Client: A methionine sits in a loop of my target, a fish beta/gamma crystallin Greek key domain protein, with two leucines nearby.

The target sequence: MSKMGRIVFYEDKNFQGCRYECDSDCTDFHSYLSHCNSIRVESGAWVVYERPNYMGYQYVLTRGEYPEYLRWMGLNDRLSSCKMIHFSCGTQYKMQLYEKDDFAGQAFEAAEDCPSVLEKYRWREVYSCKVLDGWWVFYEHPNYRGRQYFLEKGEYRKPGDWGAVSPTVQSFRRFTE

The starting minibinder: SESREKVRRLLQDLIGLLVPDENMTEEEKAEFRREVFEEFIDKIEGLTEEDIARMRREYPELAEGIIAEYERYKREQ

Consultant: That is the target's Met73, between Leu70 and Leu75. All structures here are computed, as is every verdict on whether binding rises, falls or holds. Edited residues are the binder's, and their contact partners are the target's.

Client: The first trial makes Val19 to Trp and Glu39 to Thr. Val19, in a loop, rests on Met73, while Glu39 grazes His141.

Consultant: The pair is expected to hurt. Trp19 adds contact with Arg71, but Thr39 has no steady partner. Either edit could be responsible.

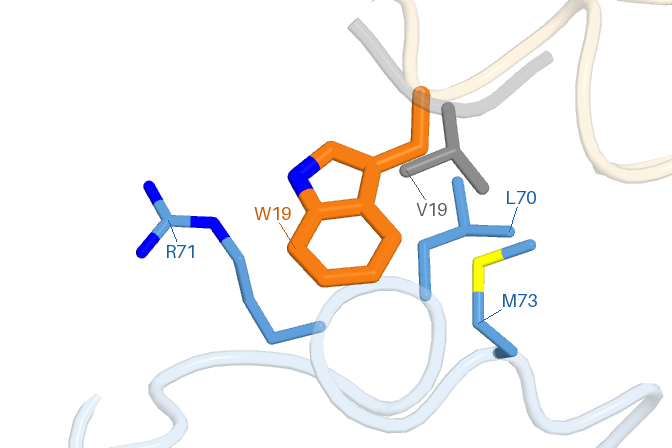
Val19 to Trp near Arg71 and Met73, with old side chains gray, new ones orange and target residues blue. Dashes in these pictures mark polar contacts in a single prediction; the text follows the consensus of the predictions, so the two can differ.

Client: What about Arg8 to Tyr with Gln12 to Met, in helix 1? Arg8 forms a salt bridge with Glu50 and lies against Tyr57 and Leu75; Gln12 touches Tyr57 and Arg147.

Consultant: These are expected to hurt badly. No reliable pose emerges, so losing two polar side chains is only a possible cause.

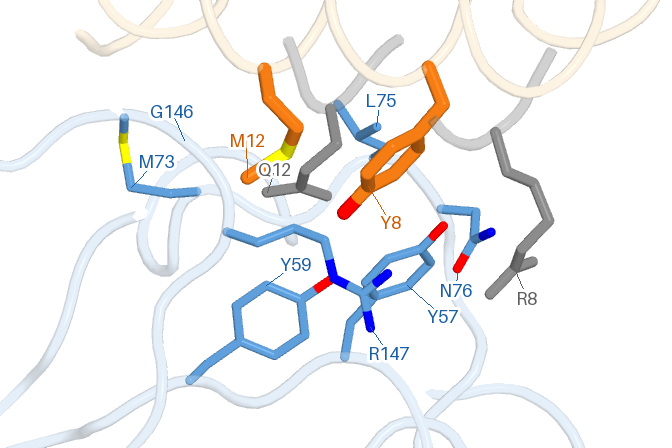
Arg8 to Tyr and Gln12 to Met near Tyr57 and Leu75.

Client: Arg9 to Leu with Phe32 to Asp? Arg9 pairs with Glu140 but sits near the like-charged Arg147. Phe32 has no steady contact.

Consultant: I expect that to hurt. Asp32 gains a salt bridge to Arg145, but Leu9 only brushes Glu140, and the binder's Arg8 trades its Glu50 bridge for a hydrogen bond to Tyr57. The losses may outweigh the gains.

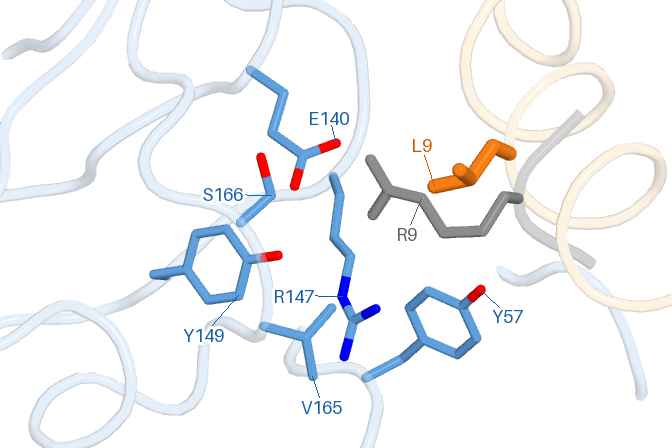
Arg9 to Leu near Glu140 and Arg147.

Client: Leu11 to Ile and Ile15 to Phe? Leu11 skims Leu75, and Ile15 nestles against Leu70, Met73 and Leu75.

Consultant: They are expected to hurt greatly, with no dependable pose. A rigid ring may fit that hydrophobic patch poorly, though Ile11 could also matter.

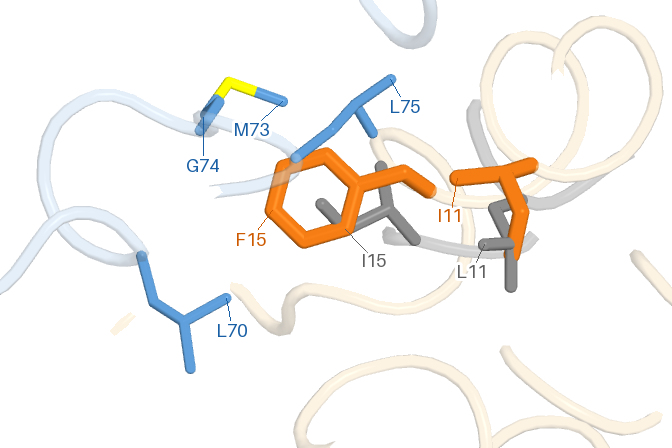
Leu11 to Ile and Ile15 to Phe near Leu70, Met73 and Leu75.

Client: Leu11 to Phe, Val19 to Tyr and Phe32 to Asp? The first grazes Leu75, the second meets Met73, and the third lacks a partner.

Consultant: This trial is expected to hurt severely. The placement is uncertain, so contacts cannot explain why.

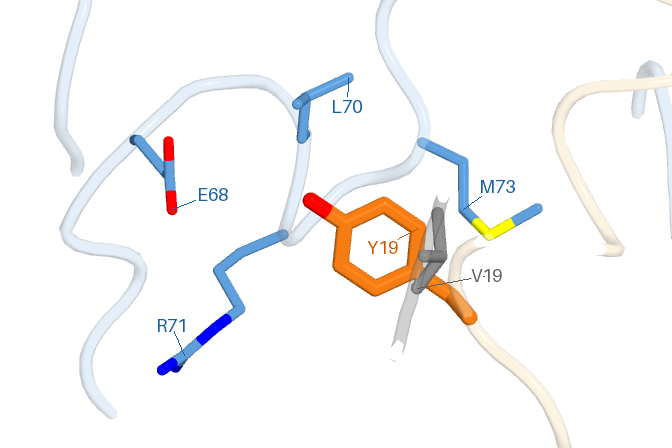
Val19 to Tyr near Leu70 and Met73.

Client: Arg9 to Lys, Gln12 to Val and Phe32 to Ile? That alters the Glu140 bridge, the packing on Tyr57 and Arg147, and a residue without steady contacts.

Consultant: Together they are expected to hurt a lot. No convincing pose remains to separate their effects.

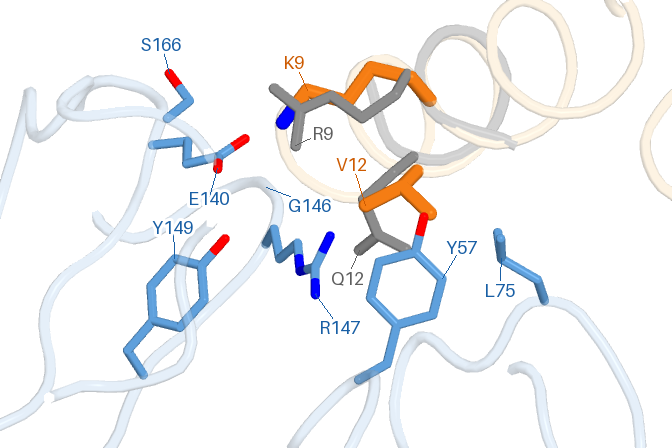
Arg9 to Lys and Gln12 to Val near Tyr57 and Glu140, overlaid on the parent's pose.

Client: In helix 4, Glu61 to Arg and Leu62 to Ile? Glu61 pairs with the target's Lys13, and Leu62 touches Leu75.

Consultant: These are expected to help, and both enter the parent sequence. Arg61 bridges to Glu68 and lies on Leu70, while Ile62 reaches both leucines. The binder's Leu11 also settles onto Leu75, and Val19 onto Leu70. Fuller hydrophobic packing probably offsets placing a positive charge near Lys13.

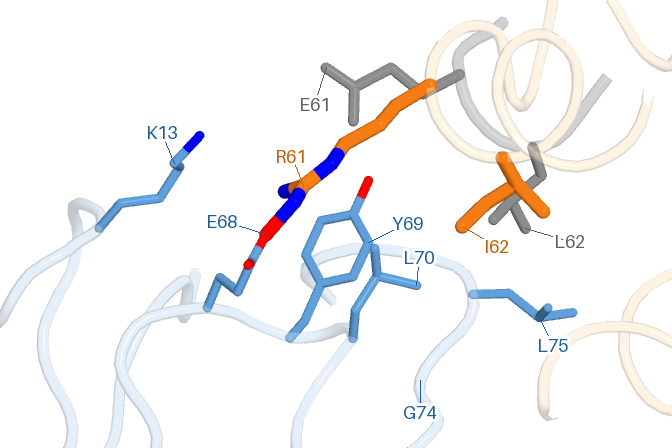
Glu61 to Arg and Leu62 to Ile near Lys13, Glu68, Leu70 and Leu75.

Client: Arg8 to Glu with Arg9 to Ser? The arginines bridge to Glu50 and Glu140, respectively.

Consultant: Predicted binding is about unchanged, so the parent sequence stays. Glu8 faces Glu50's like charge but hydrogen-bonds to Tyr57 and packs against it and Leu75. Ser9 just brushes Tyr57. Those salt bridges appear dispensable in this combination.

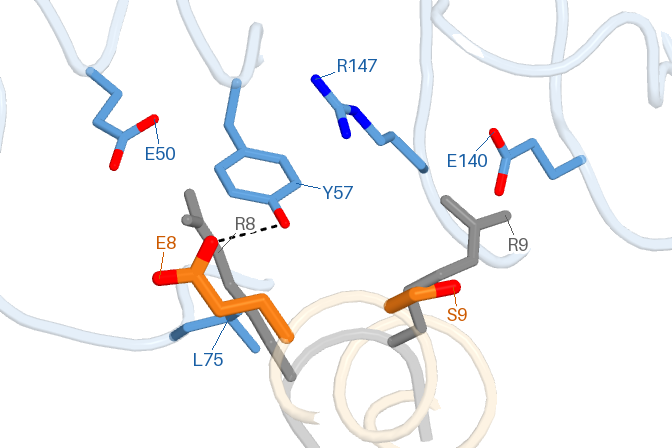
Arg8 to Glu and Arg9 to Ser near Glu50, Tyr57 and Glu140.

Client: Asp13 to Gln, Ile15 to Thr and Gly16 to Leu? Asp13 hydrogen-bonds to His141, Ile15 covers Leu70, Met73, Gly74 and Leu75, and Gly16 skims Met73.

Consultant: The set is expected to hurt heavily. Gln13 keeps the hydrogen bond and Leu16 reaches Arg145, but Thr15 retains only Leu70. A smaller, polar side chain likely leaves the patch poorly covered.

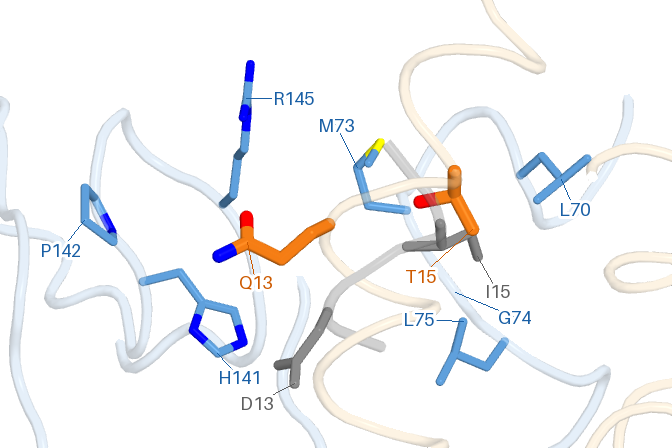
Asp13 to Gln and Ile15 to Thr near Leu70, Met73 and His141.

Client: Gln12 to Arg and Phe40 to Asn? Gln12 now packs on Tyr57 and Gly146 and hydrogen-bonds to Met73's backbone. Phe40 leans on His141.

Consultant: They are expected to hurt sharply. Arg12 keeps the packing without the hydrogen bond, Asn40 leaves His141, and the binder's Leu11 slips off Leu75. Perhaps arginine is too long here.

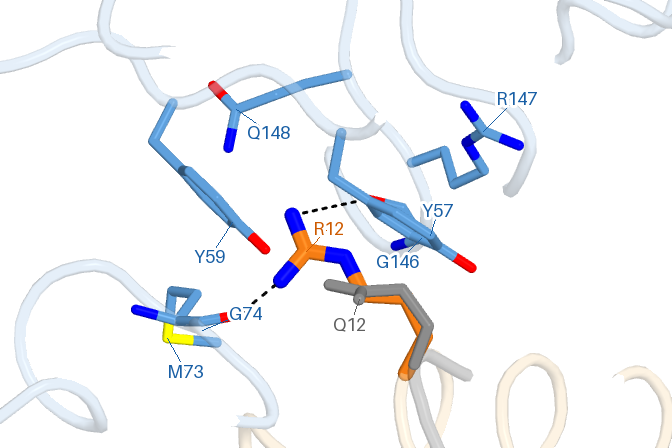
Gln12 to Arg near Tyr57, Met73 and Gly146.

Client: Asp13 to Glu with Phe32 to His? Asp13 bonds to His141, and Phe32 now rests on Arg145.

Consultant: Although the charge at 13 is conserved, this is expected to hurt badly. Without a trustworthy pose, the cause stays open.

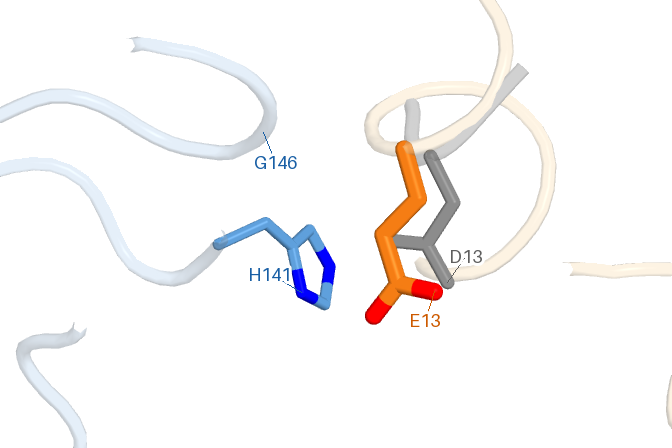
Asp13 to Glu near His141 and Gly146, overlaid on the parent's pose.

Client: Arg9 to Lys, Gln12 to Arg and Val19 to Lys? The old residues meet Glu140; Tyr57, Met73 and Gly146; and Leu70 and Met73, respectively.

Consultant: I expect these to hurt greatly. The pose is unreliable, but extra positive charge may suit neither the hydrophobic patch nor the neighborhood of Arg147.

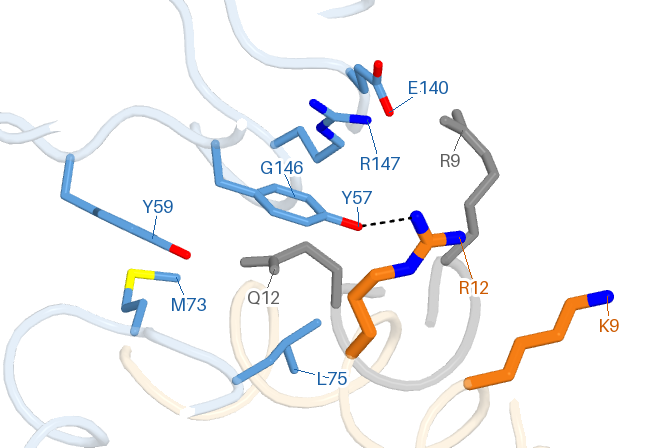
Arg9 to Lys and Gln12 to Arg near Glu140 and Arg147.

Client: Arg9 to Glu with Gln12 to Thr? Arg9 still sits by Glu140 and Arg147, and Gln12 by Tyr57, Met73 and Gly146.

Consultant: This pair is expected to help and joins the parent sequence. Glu9 only grazes Tyr57, while Thr12 packs against Tyr57, Gly146 and Arg147. Less repulsion from Arg147 and a compact polar fit may contribute, though neither edit is isolated.

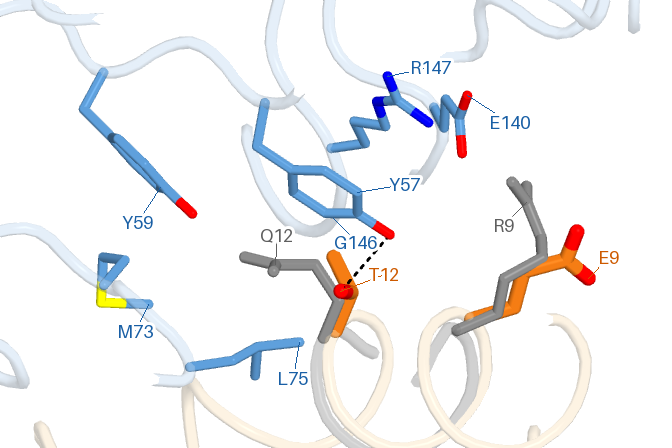
Arg9 to Glu and Gln12 to Thr near Tyr57, Gly146 and Arg147.

Client: Arg8 to Phe and Val36 to Gln? Arg8 engages Glu50 and Tyr57, and Val36 brushes Arg145.

Consultant: They are expected to hurt severely, leaving no credible pose. As with tyrosine, a ring at 8 may fit worse than a flexible polar chain.

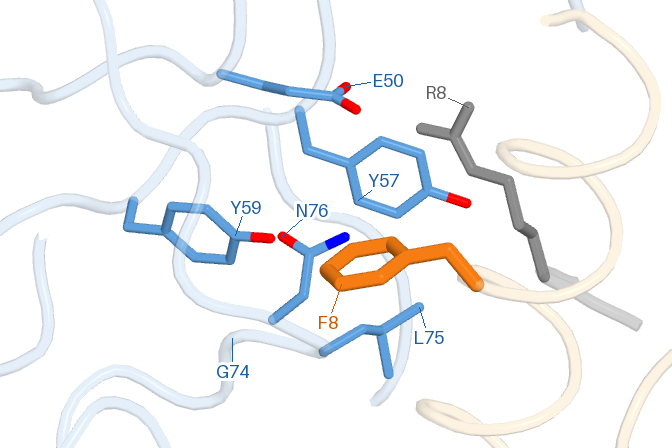
Arg8 to Phe near Glu50 and Tyr57, overlaid on the parent's pose.

Client: Asp13 to Pro, Lys29 to Arg and Phe40 to Ser? Asp13 and Phe40 both contact His141, while Lys29 has no steady partner.

Consultant: All three carry forward, since together they are expected to help. Pro13 gives up the hydrogen bond but packs on His141, Arg145 and Gly146. Arg29 remains unpartnered, Ser40 skims His141, and the binder's Glu35 gains a hydrogen bond to Asn143. Proline often strains helices, but here it may seat this target loop more snugly.

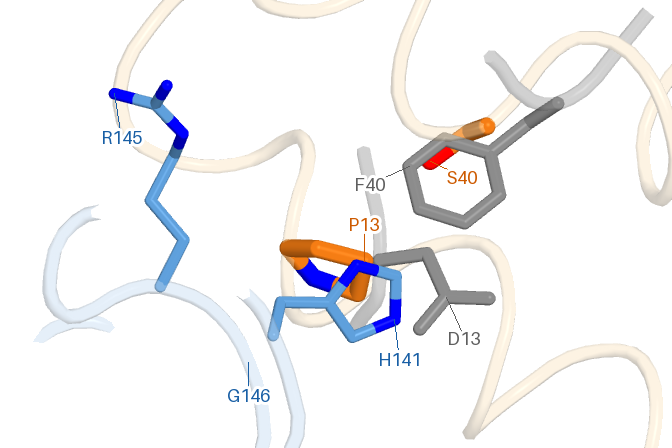
Asp13 to Pro and Phe40 to Ser near His141, Arg145 and Gly146.

Client: Arg8 to His and Ile15 to Val? Arg8 meets Glu50, Tyr57 and Leu75, and Ile15 spans Leu70, Met73, Gly74 and Leu75.

Consultant: That is expected to hurt. His8 keeps the packing without the salt bridge, and Val15 loses Leu70 and Gly74, suggesting valine is too short.

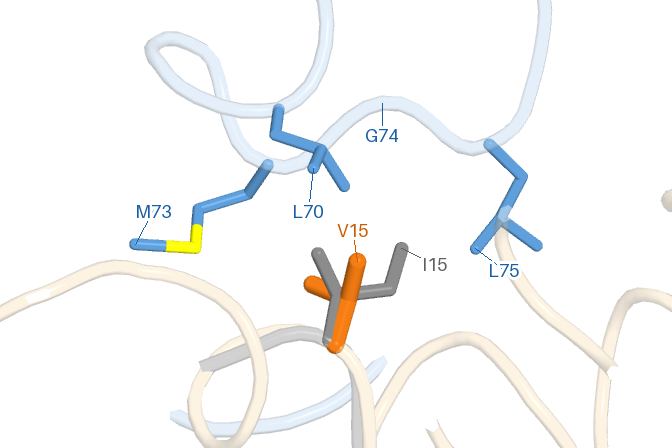
Ile15 to Val near Leu70, Met73, Gly74 and Leu75.

Client: Glu9 to Ile with Arg61 to Leu? Glu9 grazes Tyr57 and His141. Arg61, near Lys13, engages Glu68 and Leu70.

Consultant: These are expected to hurt considerably. Ile9 has no steady contact, and Leu61 moves to Tyr69. Losing both the Glu68 bridge and the Leu70 packing probably contributes.

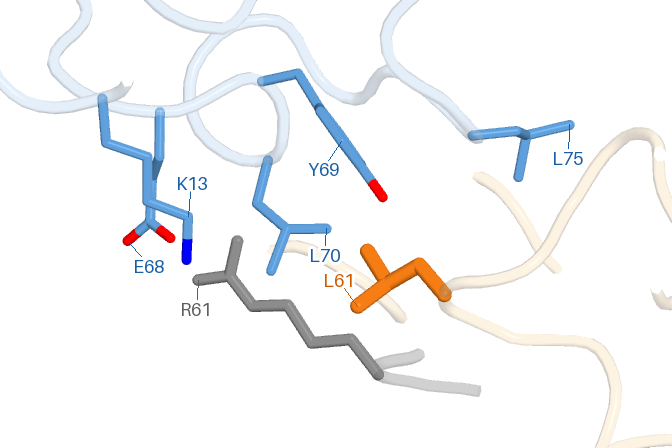
Arg61 to Leu near Glu68, Tyr69 and Leu70.

Client: Glu9 to Ala and Leu18 to Phe? Glu9 has only those light contacts, and Leu18 rests on Leu70.

Consultant: The pair is expected to hurt a great deal. Ala9 still brushes Tyr57, but Phe18 leaves Leu70. The binder's Glu35 and Glu39 also lose their bonds to Asn143, and Glu35 its bridge to Arg145, hinting at a wider shift.

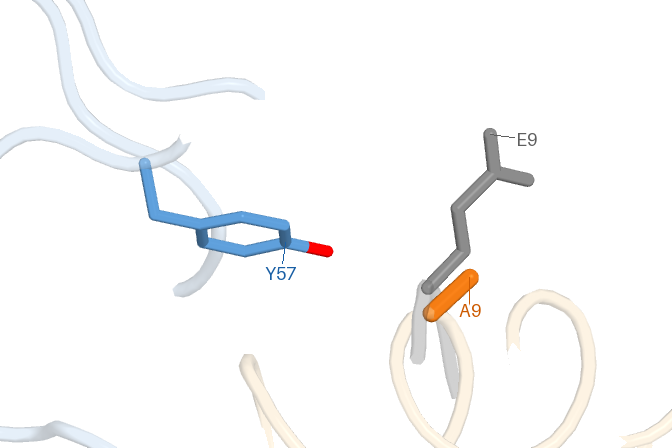
Glu9 to Ala near Tyr57.

Client: Which design comes out best, and what does this target want?

Consultant: The best combines Arg9 to Glu, Gln12 to Thr, Asp13 to Pro, Lys29 to Arg, Phe40 to Ser, Glu61 to Arg and Leu62 to Ile. It is predicted to bind far better than the start, with a confidently modelled interface.

Its sequence: SESREKVRELLTPLIGLLVPDENMTEEERAEFRREVFEESIDKIEGLTEEDIARMRREYPRIAEGIIAEYERYKREQ

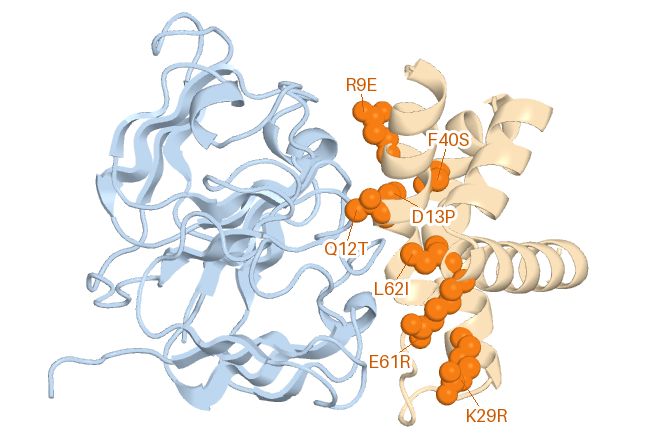
The final complex, with the target pale blue, the binder pale orange and changed side chains as orange spheres.

Consultant: The predictions favor aliphatic cover for the target's Leu70, Met73 and Leu75, centered on the binder's Ile15 and supported by Leu11, Leu18, Val19 and Ile62. They favor compact Thr12 and Pro13 against the target's Tyr57 and the loop from His141 to Gly146, with a flexible polar chain at binder position 8. In the model, the binder's Arg61 pairs with Glu68, its Glu5 with Arg147, and its Glu35 and Glu39 with Asn143 and Arg145.

They disfavor new aromatic rings at binder positions 8, 11, 15, 18 and 19, smaller residues at 15, arginine at 12 and nonpolar residues at 9. Every trial combines edits, so these preferences remain inferences.